Scientist: A tryptophan in a loop near the target's N-terminus stands out at this site, beside strands carrying small hydrophobic residues and glutamates. The target is a bacterial ASCH domain-containing protein, and the binder is a 94-residue minibinder.

Target sequence: MTKTAEWYQGKAGRAEHLVYLNKEAKELEKLIQGDKTMIIRGAAGRKSPLGGRAKINDLVYFVETGGDLTITHRGIIANVIESEKMTKEESIDFVKRYEKELNLSKKQVDRWAGKKYLAVYEIAELEEITPFQYNREKNMDDWVITDDINKIKL

Starting binder: MDLFAGYSDEELLLFAVVLQQLMQAGEASDAQRKIFYAIKNEMFRRFRERGLDVSDGQAALEAMSRRYPHISGRLRRRLMRPIDELIRAYAAMQ

The predicted pose of the binder on its target:
Amino acid sequence: MTKTAEWYQGKAGRAEHLVYLNKEAKELEKLIQGDKTMIIRGAAGRKSPLGGRAKINDLVYFVETGGDLTITHRGIIANVIESEKMTKEESIDFVKRYEKELNLSKKQVDRWAGKKYLAVYEIAELEEITPFQYNREKNMDDWVITDDINKIKL
Amino acid sequence: MDLFAGYSDEELLLFAVVLQQLMQAGEASDAQRKIFYAIKNEMFRRFRERGLDVSDGQAALEAMSRRYPHISGRLRRRLMRPIDELIRAYAAMQ
């Protein structure tokens, strides 16, 4: 039987996201296997990662680093936990609090632990989809927000 | 196989709340963490069948958490028995 396509269909007011996952750290593989349930992003500036624009119920499409830009899976944001501004010690504690859900490599821990603002995003309803290619053009962002994923596919 | 068929929405939400409290206290085992997310996924599935979405499921969990902000003692022990049964059944399916 087909997946939960009706649940995942785009609608007005629900953002759609294209999100890079680290292939060497096996992030997508870990999500598929249930060994990872959360993604982390961080910012050094004066505000939350992504400006607080990632909301519960948004669709997320995954592309892996270092690959051919093929998207094979999507999920839904099931929870968003955004920190206030943190000290380095608080930031390290934040990453440790979610370490099991994040299942980060050592390199990834070193990247995020210590950032003044962190956010974790729980992913649910992960499903394999008919593959498509991301039309990256000149976009260098590792998290792209759109109102319609079809605008950024080949 | 329907691991959760014998449990009401309220029961599953209450199991999730006690598990969440254990996780927040740093006291949850890996198995307890896994069953917590399995329970959330089942709640999302039940809500989807009613035309609701993931945000409704998360809100229900948050509402139950406010109703039971700290589960301890005899109530916790009573709830952990079916949770342990679910953990064992879930592991057998892996």

Colleague: All structures and outcomes here are computed, not measured. The binder's second helix runs from target Lys100 to target Trp7, and the following loop and helix meet target Asn57, Ile76 and Ala78.

Scientist: What happens if the binder changes leucine 52 to tyrosine, aspartate 53 to asparagine and serine 55 to leucine?

Colleague: Predicted affinity is lower, so the starting design stays. Position 53 loses its hydrogen bond to target Asn57 and its packing against Trp7. Those losses may outweigh the gains, including Leu55 resting on target Ile56 and Asn57.

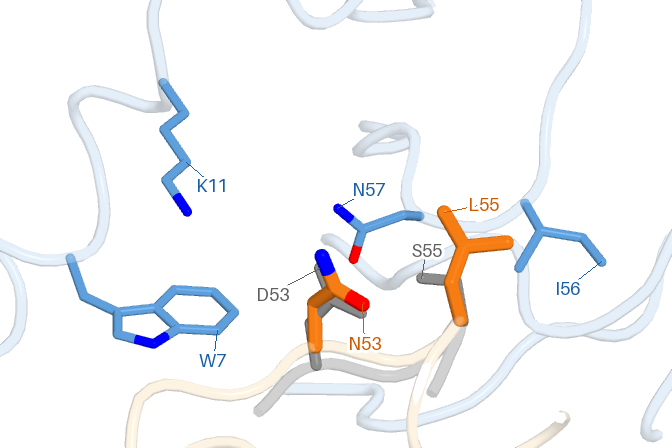
Aspartate 53 to asparagine and serine 55 to leucine near target Trp7, Ile56 and Asn57, with old side chains gray, new ones orange and target residues blue. In every panel, a dashed line is a polar contact in that particular model; the text follows the consensus of the predictions, so the two can differ.

Scientist: And tyrosine 37 to glutamate, arginine 45 to tyrosine, phenylalanine 47 to glutamine and leucine 52 to isoleucine?

Colleague: That is computed to be strongly unfavorable, with no reliable complex to inspect. Tyr37 lies against target Thr37, Glu101 and Glu122, hydrogen-bonding to Glu101. A glutamate would probably be repelled there.

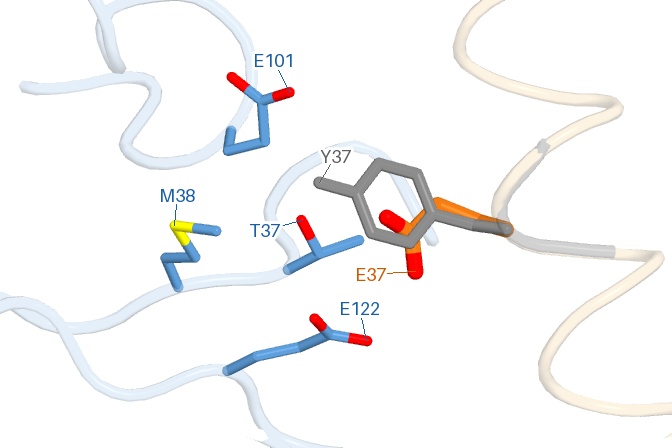
Tyrosine 37 to glutamate near target Thr37, Glu101 and Glu122.

Scientist: What about arginine 48 to lysine, leucine 52 to methionine and serine 55 to phenylalanine?

Colleague: Predicted affinity is far lower, and the binder's placement becomes uncertain. Arg48 both leans on target Trp7 and pairs with Glu125. Lysine keeps the charge but lacks the flat guanidinium group that may suit both partners.

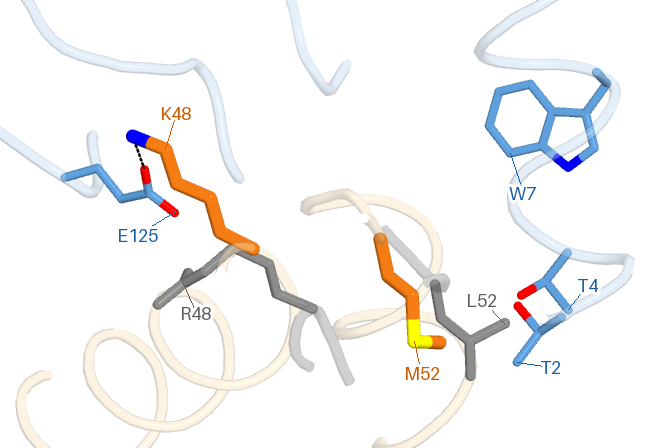
Arginine 48 to lysine and leucine 52 to methionine near target Trp7 and Glu125.

Scientist: Lysine 34 to arginine, phenylalanine 47 to histidine and arginine 48 to glycine?

Colleague: This variant is computed to be very unfavorable and finds no convincing position. Glycine cannot supply Arg48's packing or salt bridge, and may loosen the helix.

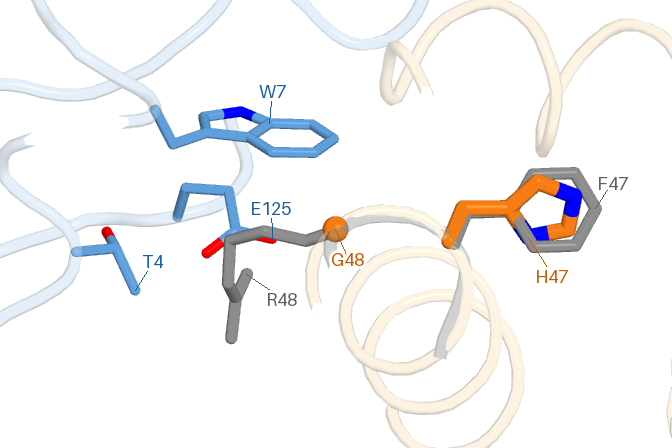
Arginine 48 to glycine and phenylalanine 47 to histidine near target Trp7 and Glu125.

Scientist: How about isoleucine 35 to methionine, methionine 43 to isoleucine and phenylalanine 44 to tyrosine?

Colleague: Predicted affinity is higher, making this the best design so far, and all three changes carry forward. Tyr44 keeps the ring against target Ala78 and Ala124 and also reaches Glu125. Binder Lys34 now engages target Gln33 and Gly34, and binder Asn41 meets Ala124. Positions 35 and 43 make no lasting target contact, but could act indirectly, so tyrosine cannot take sole credit.

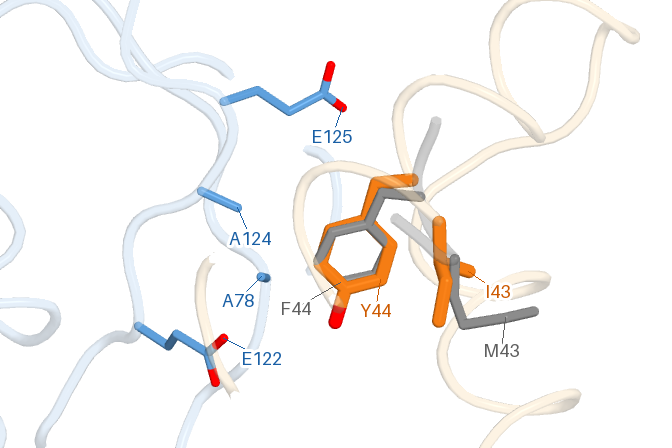
Phenylalanine 44 to tyrosine and methionine 43 to isoleucine near target Ala78, Ala124 and Glu125.

Scientist: From there, tyrosine 37 to arginine, lysine 40 to glutamate and arginine 48 to lysine?

Colleague: Predicted affinity is much lower, without a trustworthy structure. Lys40 forms a salt bridge with target Glu122, so reversing its charge probably brings repulsion. The Tyr37 ring and Arg48 guanidinium go too.

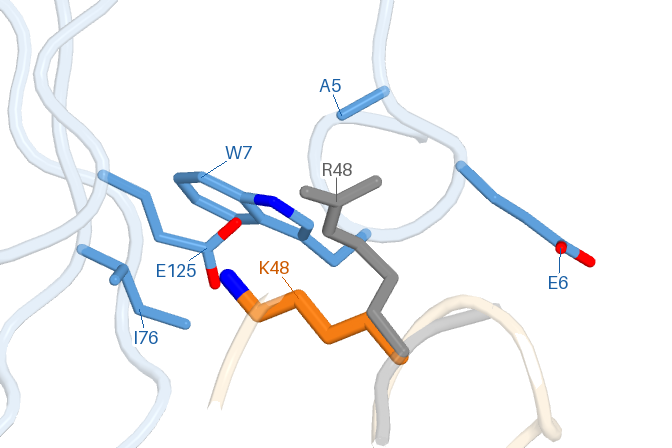
Arginine 48 to lysine near target Trp7 and Glu125.

Scientist: Aspartate 30 to glutamate, arginine 33 to proline, lysine 34 to serine and asparagine 41 to leucine?

Colleague: The set is computed to be highly unfavorable, leaving the arrangement unresolved. Asp30, Arg33 and Lys34 pair with target Lys100, Glu101 and Asp35, respectively. Two of those charges vanish, proline may distort the helix, and leucine cannot copy Asn41's hydrogen bond to the backbone of target Glu125.

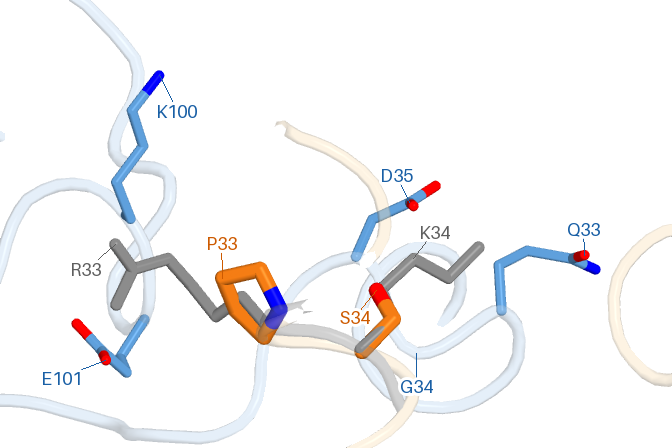
Lysine 34 to serine and arginine 33 to proline near target Asp35, Lys100 and Glu101.

Scientist: What of lysine 40 to asparagine, tyrosine 44 to glycine and aspartate 53 to alanine?

Colleague: Far lower predicted affinity, and no dependable binding mode. Glycine would uncover target Ala78 and Ala124, while the other side chains cannot recreate the salt bridge to target Glu122 or the hydrogen bond to Asn57.

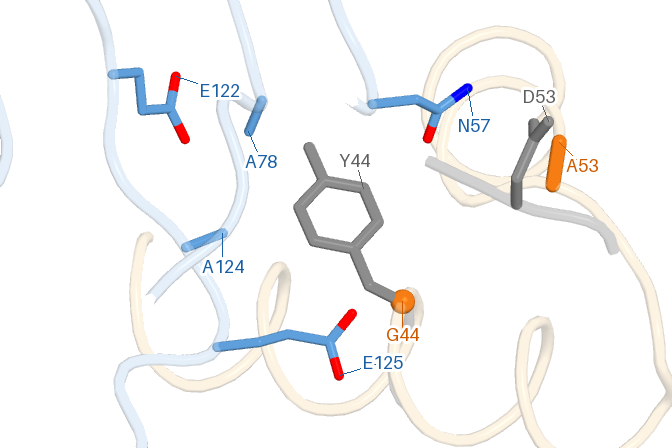
Tyrosine 44 to glycine and aspartate 53 to alanine near target Asn57, Ala78 and Ala124.

Scientist: Tyrosine 37 to asparagine, lysine 40 to asparagine and glutamine 94 to alanine?

Colleague: These are computed to be strongly unfavorable, and the fit is unclear. Gln94 only grazes target Gln33, so the likelier cause is that short, neutral asparagines replace neither the ring nor the charge beside target Glu122.

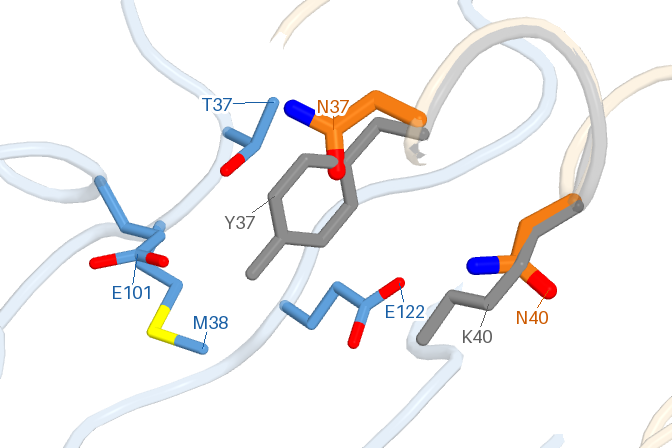
Tyrosine 37 and lysine 40, each to asparagine, near target Glu101 and Glu122.

Scientist: Take arginine 33 to methionine, arginine 48 to tyrosine, aspartate 53 to serine and glutamine 58 to arginine.

Colleague: Predicted affinity is much lower, with no credible complex. Methionine and tyrosine offer packing surface, but cannot form the arginines' salt bridges to target Glu101 and Glu125.

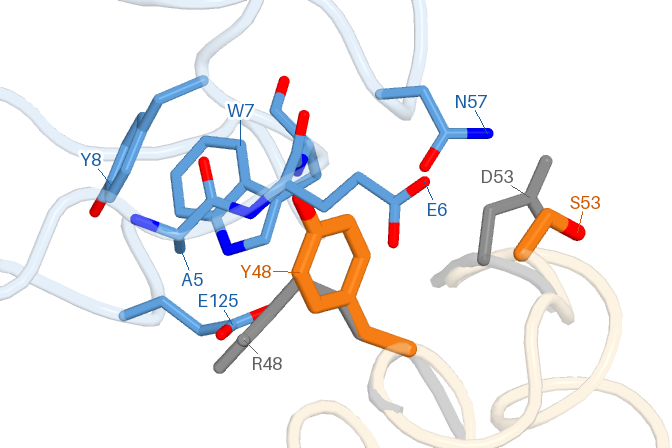
Arginine 48 to tyrosine and aspartate 53 to serine near target Trp7, Asn57 and Glu125.

Scientist: Arginine 33 to alanine, lysine 34 to asparagine, valine 54 to glutamate and glutamine 58 to lysine?

Colleague: The combination is computed to be very unfavorable, and its placement is doubtful. Val54 nestles against target Ile56, Ile76 and Ala78, where burying a charge is probably costly. Gln58's hydrogen bond to the backbone of target Ala78 is also at risk.

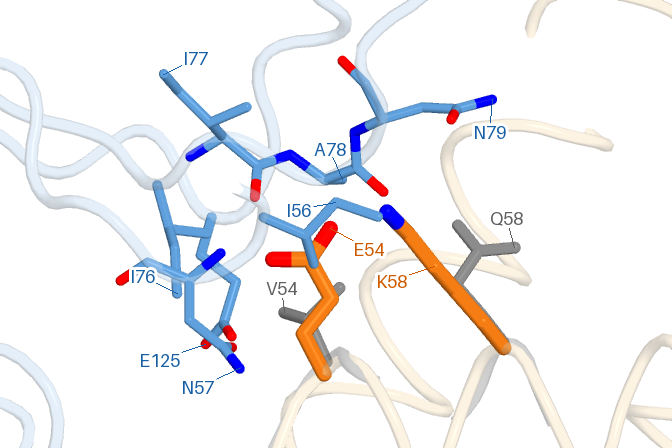
Valine 54 to glutamate and glutamine 58 to lysine near target Ile56, Ile76 and Ala78.

Scientist: And tyrosine 37 to lysine, tyrosine 44 to alanine and arginine 48 to isoleucine?

Colleague: Predicted affinity is far lower, with the orientation unsettled. Lysine might complement the target's glutamates, but the helix gives up two rings and the arginine beside target Trp7, presumably too much packing to lose.

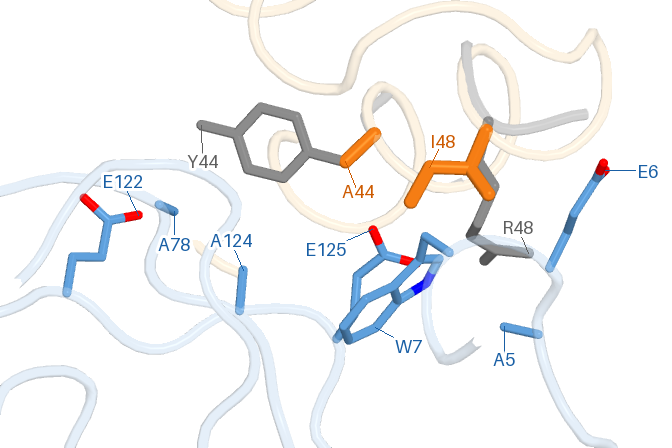
Arginine 48 to isoleucine and tyrosine 44 to alanine near target Trp7, Ala124 and Glu125.

Scientist: Lysine 34 to glutamate, tyrosine 37 to arginine, arginine 48 to asparagine and valine 54 to alanine?

Colleague: Again the result is computed to be highly unfavorable, and no clear complex emerges. Glu34 would face a like charge in target Asp35, while the shorter residues at 48 and 54 probably leave gaps.

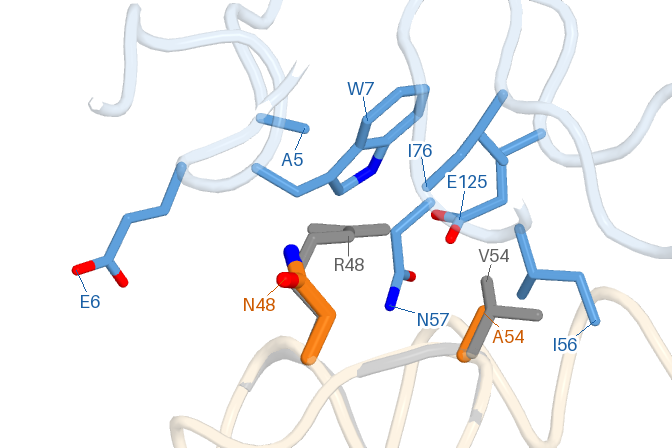
Valine 54 to alanine and arginine 48 to asparagine near target Trp7, Ile76 and Glu125.

Scientist: What about arginine 33 to valine, lysine 34 to leucine, arginine 45 to tryptophan and serine 55 to lysine?

Colleague: Predicted affinity is much lower, and the geometry is unreliable. Hydrophobic residues at 33 and 34 cannot pair with target Glu101 and Asp35, and Ser55's hydrogen bond to target Asn57 may go too. Arg45 only brushes the target, so tryptophan's part is unclear.

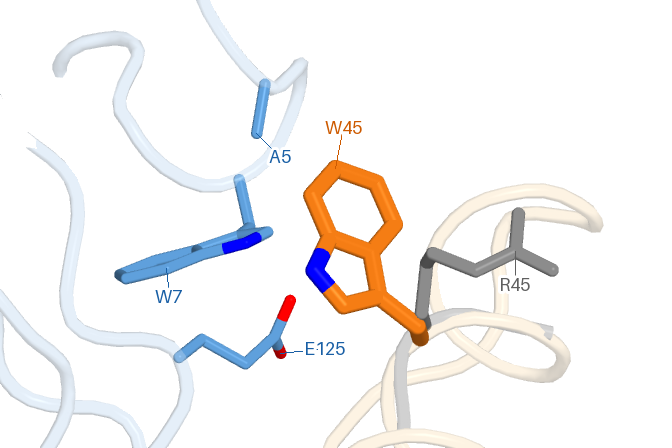
Arginine 45 to tryptophan near target Trp7 and Glu125.

Scientist: Tyrosine 37 to glutamate, tyrosine 44 to alanine and serine 55 to glycine?

Colleague: They are computed to be strongly unfavorable, giving no firm placement. Both rings and the serine hydroxyl disappear, and another negative charge likely sits poorly beside target Glu101 and Glu122.

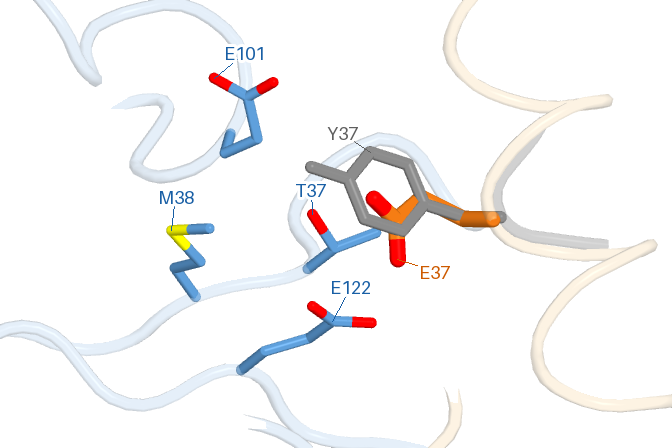
Tyrosine 37 to glutamate near target Thr37, Glu101 and Glu122.

Scientist: Leucine 52 to phenylalanine, valine 54 to alanine, serine 55 to glutamate and serine 65 to alanine?

Colleague: Predicted affinity is far lower, without a believable complex. Positions 52 and 65 have no regular target partner, which points toward reduced packing against target Ile76 or disturbed bonding to Asn57.

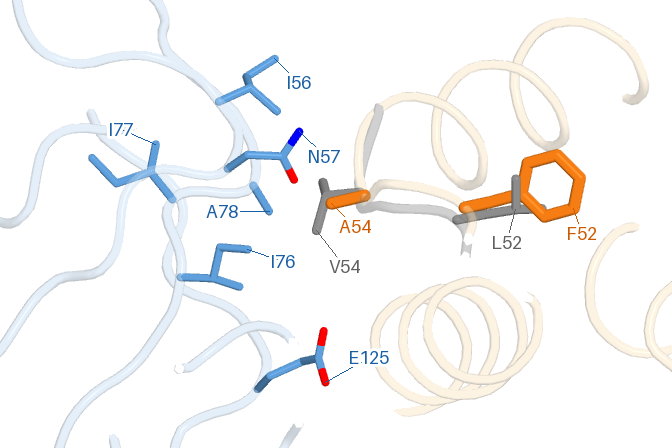
Valine 54 to alanine and leucine 52 to phenylalanine near target Asn57, Ile76 and Ala78.

Scientist: And glutamate 49 to alanine, leucine 52 to histidine, aspartate 56 to glutamate and proline 82 to phenylalanine?

Colleague: Predicted affinity is much higher, and all four changes are kept. Their own contacts hardly explain it: Ala49 just skims target Ala5, His52 skims target Tyr8, and the others make no persistent contact. However, binder Arg48 gains a hydrogen bond to the backbone of target Ala5 and packs against Tyr8. Binder Val54 also meets Tyr8 while leaving target Ile56. The changes may let the target's N-terminal loop settle closer.

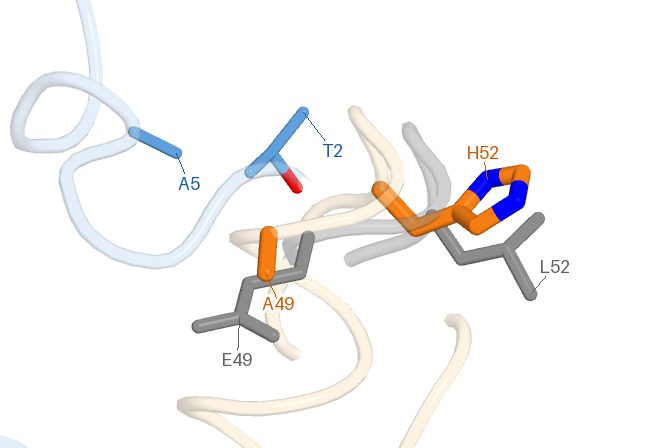
Glutamate 49 to alanine and leucine 52 to histidine near target Thr2 and Ala5.

Scientist: Which design comes out best overall?

Colleague: That one, with a confidently modelled interface and far higher predicted affinity than the start.

Final binder: MDLFAGYSDEELLLFAVVLQQLMQAGEASDAQRKMFYAIKNEIYRRFRARGHDVSEGQAALEAMSRRYPHISGRLRRRLMRFIDELIRAYAAMQ

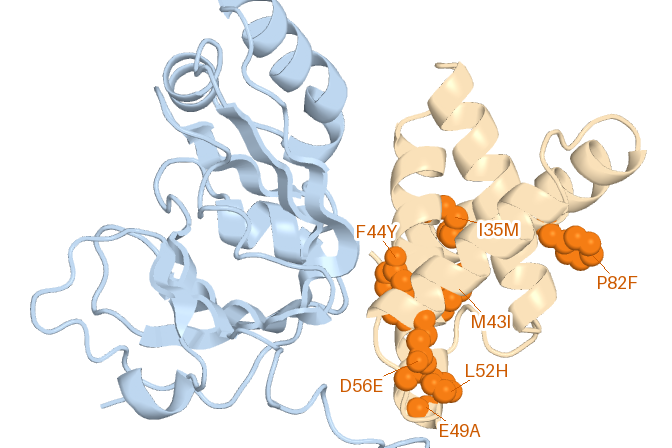
The final complex, with the target pale blue, the binder pale orange and side chains that differ from the start as orange spheres.

Scientist: So what does this target want from a binder?

Colleague: The predictions favor Arg48 against target Trp7, Tyr8 and Glu125, Tyr37 across target Thr37, Glu101 and Glu122, Tyr44 over target Ala78 and Ala124, and hydrophobic Val54 against target Tyr8, Ile76 and Ala78.

Around these they favor matched charges: binder Asp30, Arg33, Lys34 and Lys40 opposite target Lys100, Glu101, Asp35 and Glu122, respectively, and binder Asp53 opposite target Lys11 and Arg14. Binder Asn41, Ser55 and Gln58 add hydrogen bonds.

Because changes come in groups, each position's role is an inference. Still, the predictions favor varying the periphery while avoiding reversed charges, lost rings, a smaller or charged residue at 54, or replacement of Arg48, even by lysine.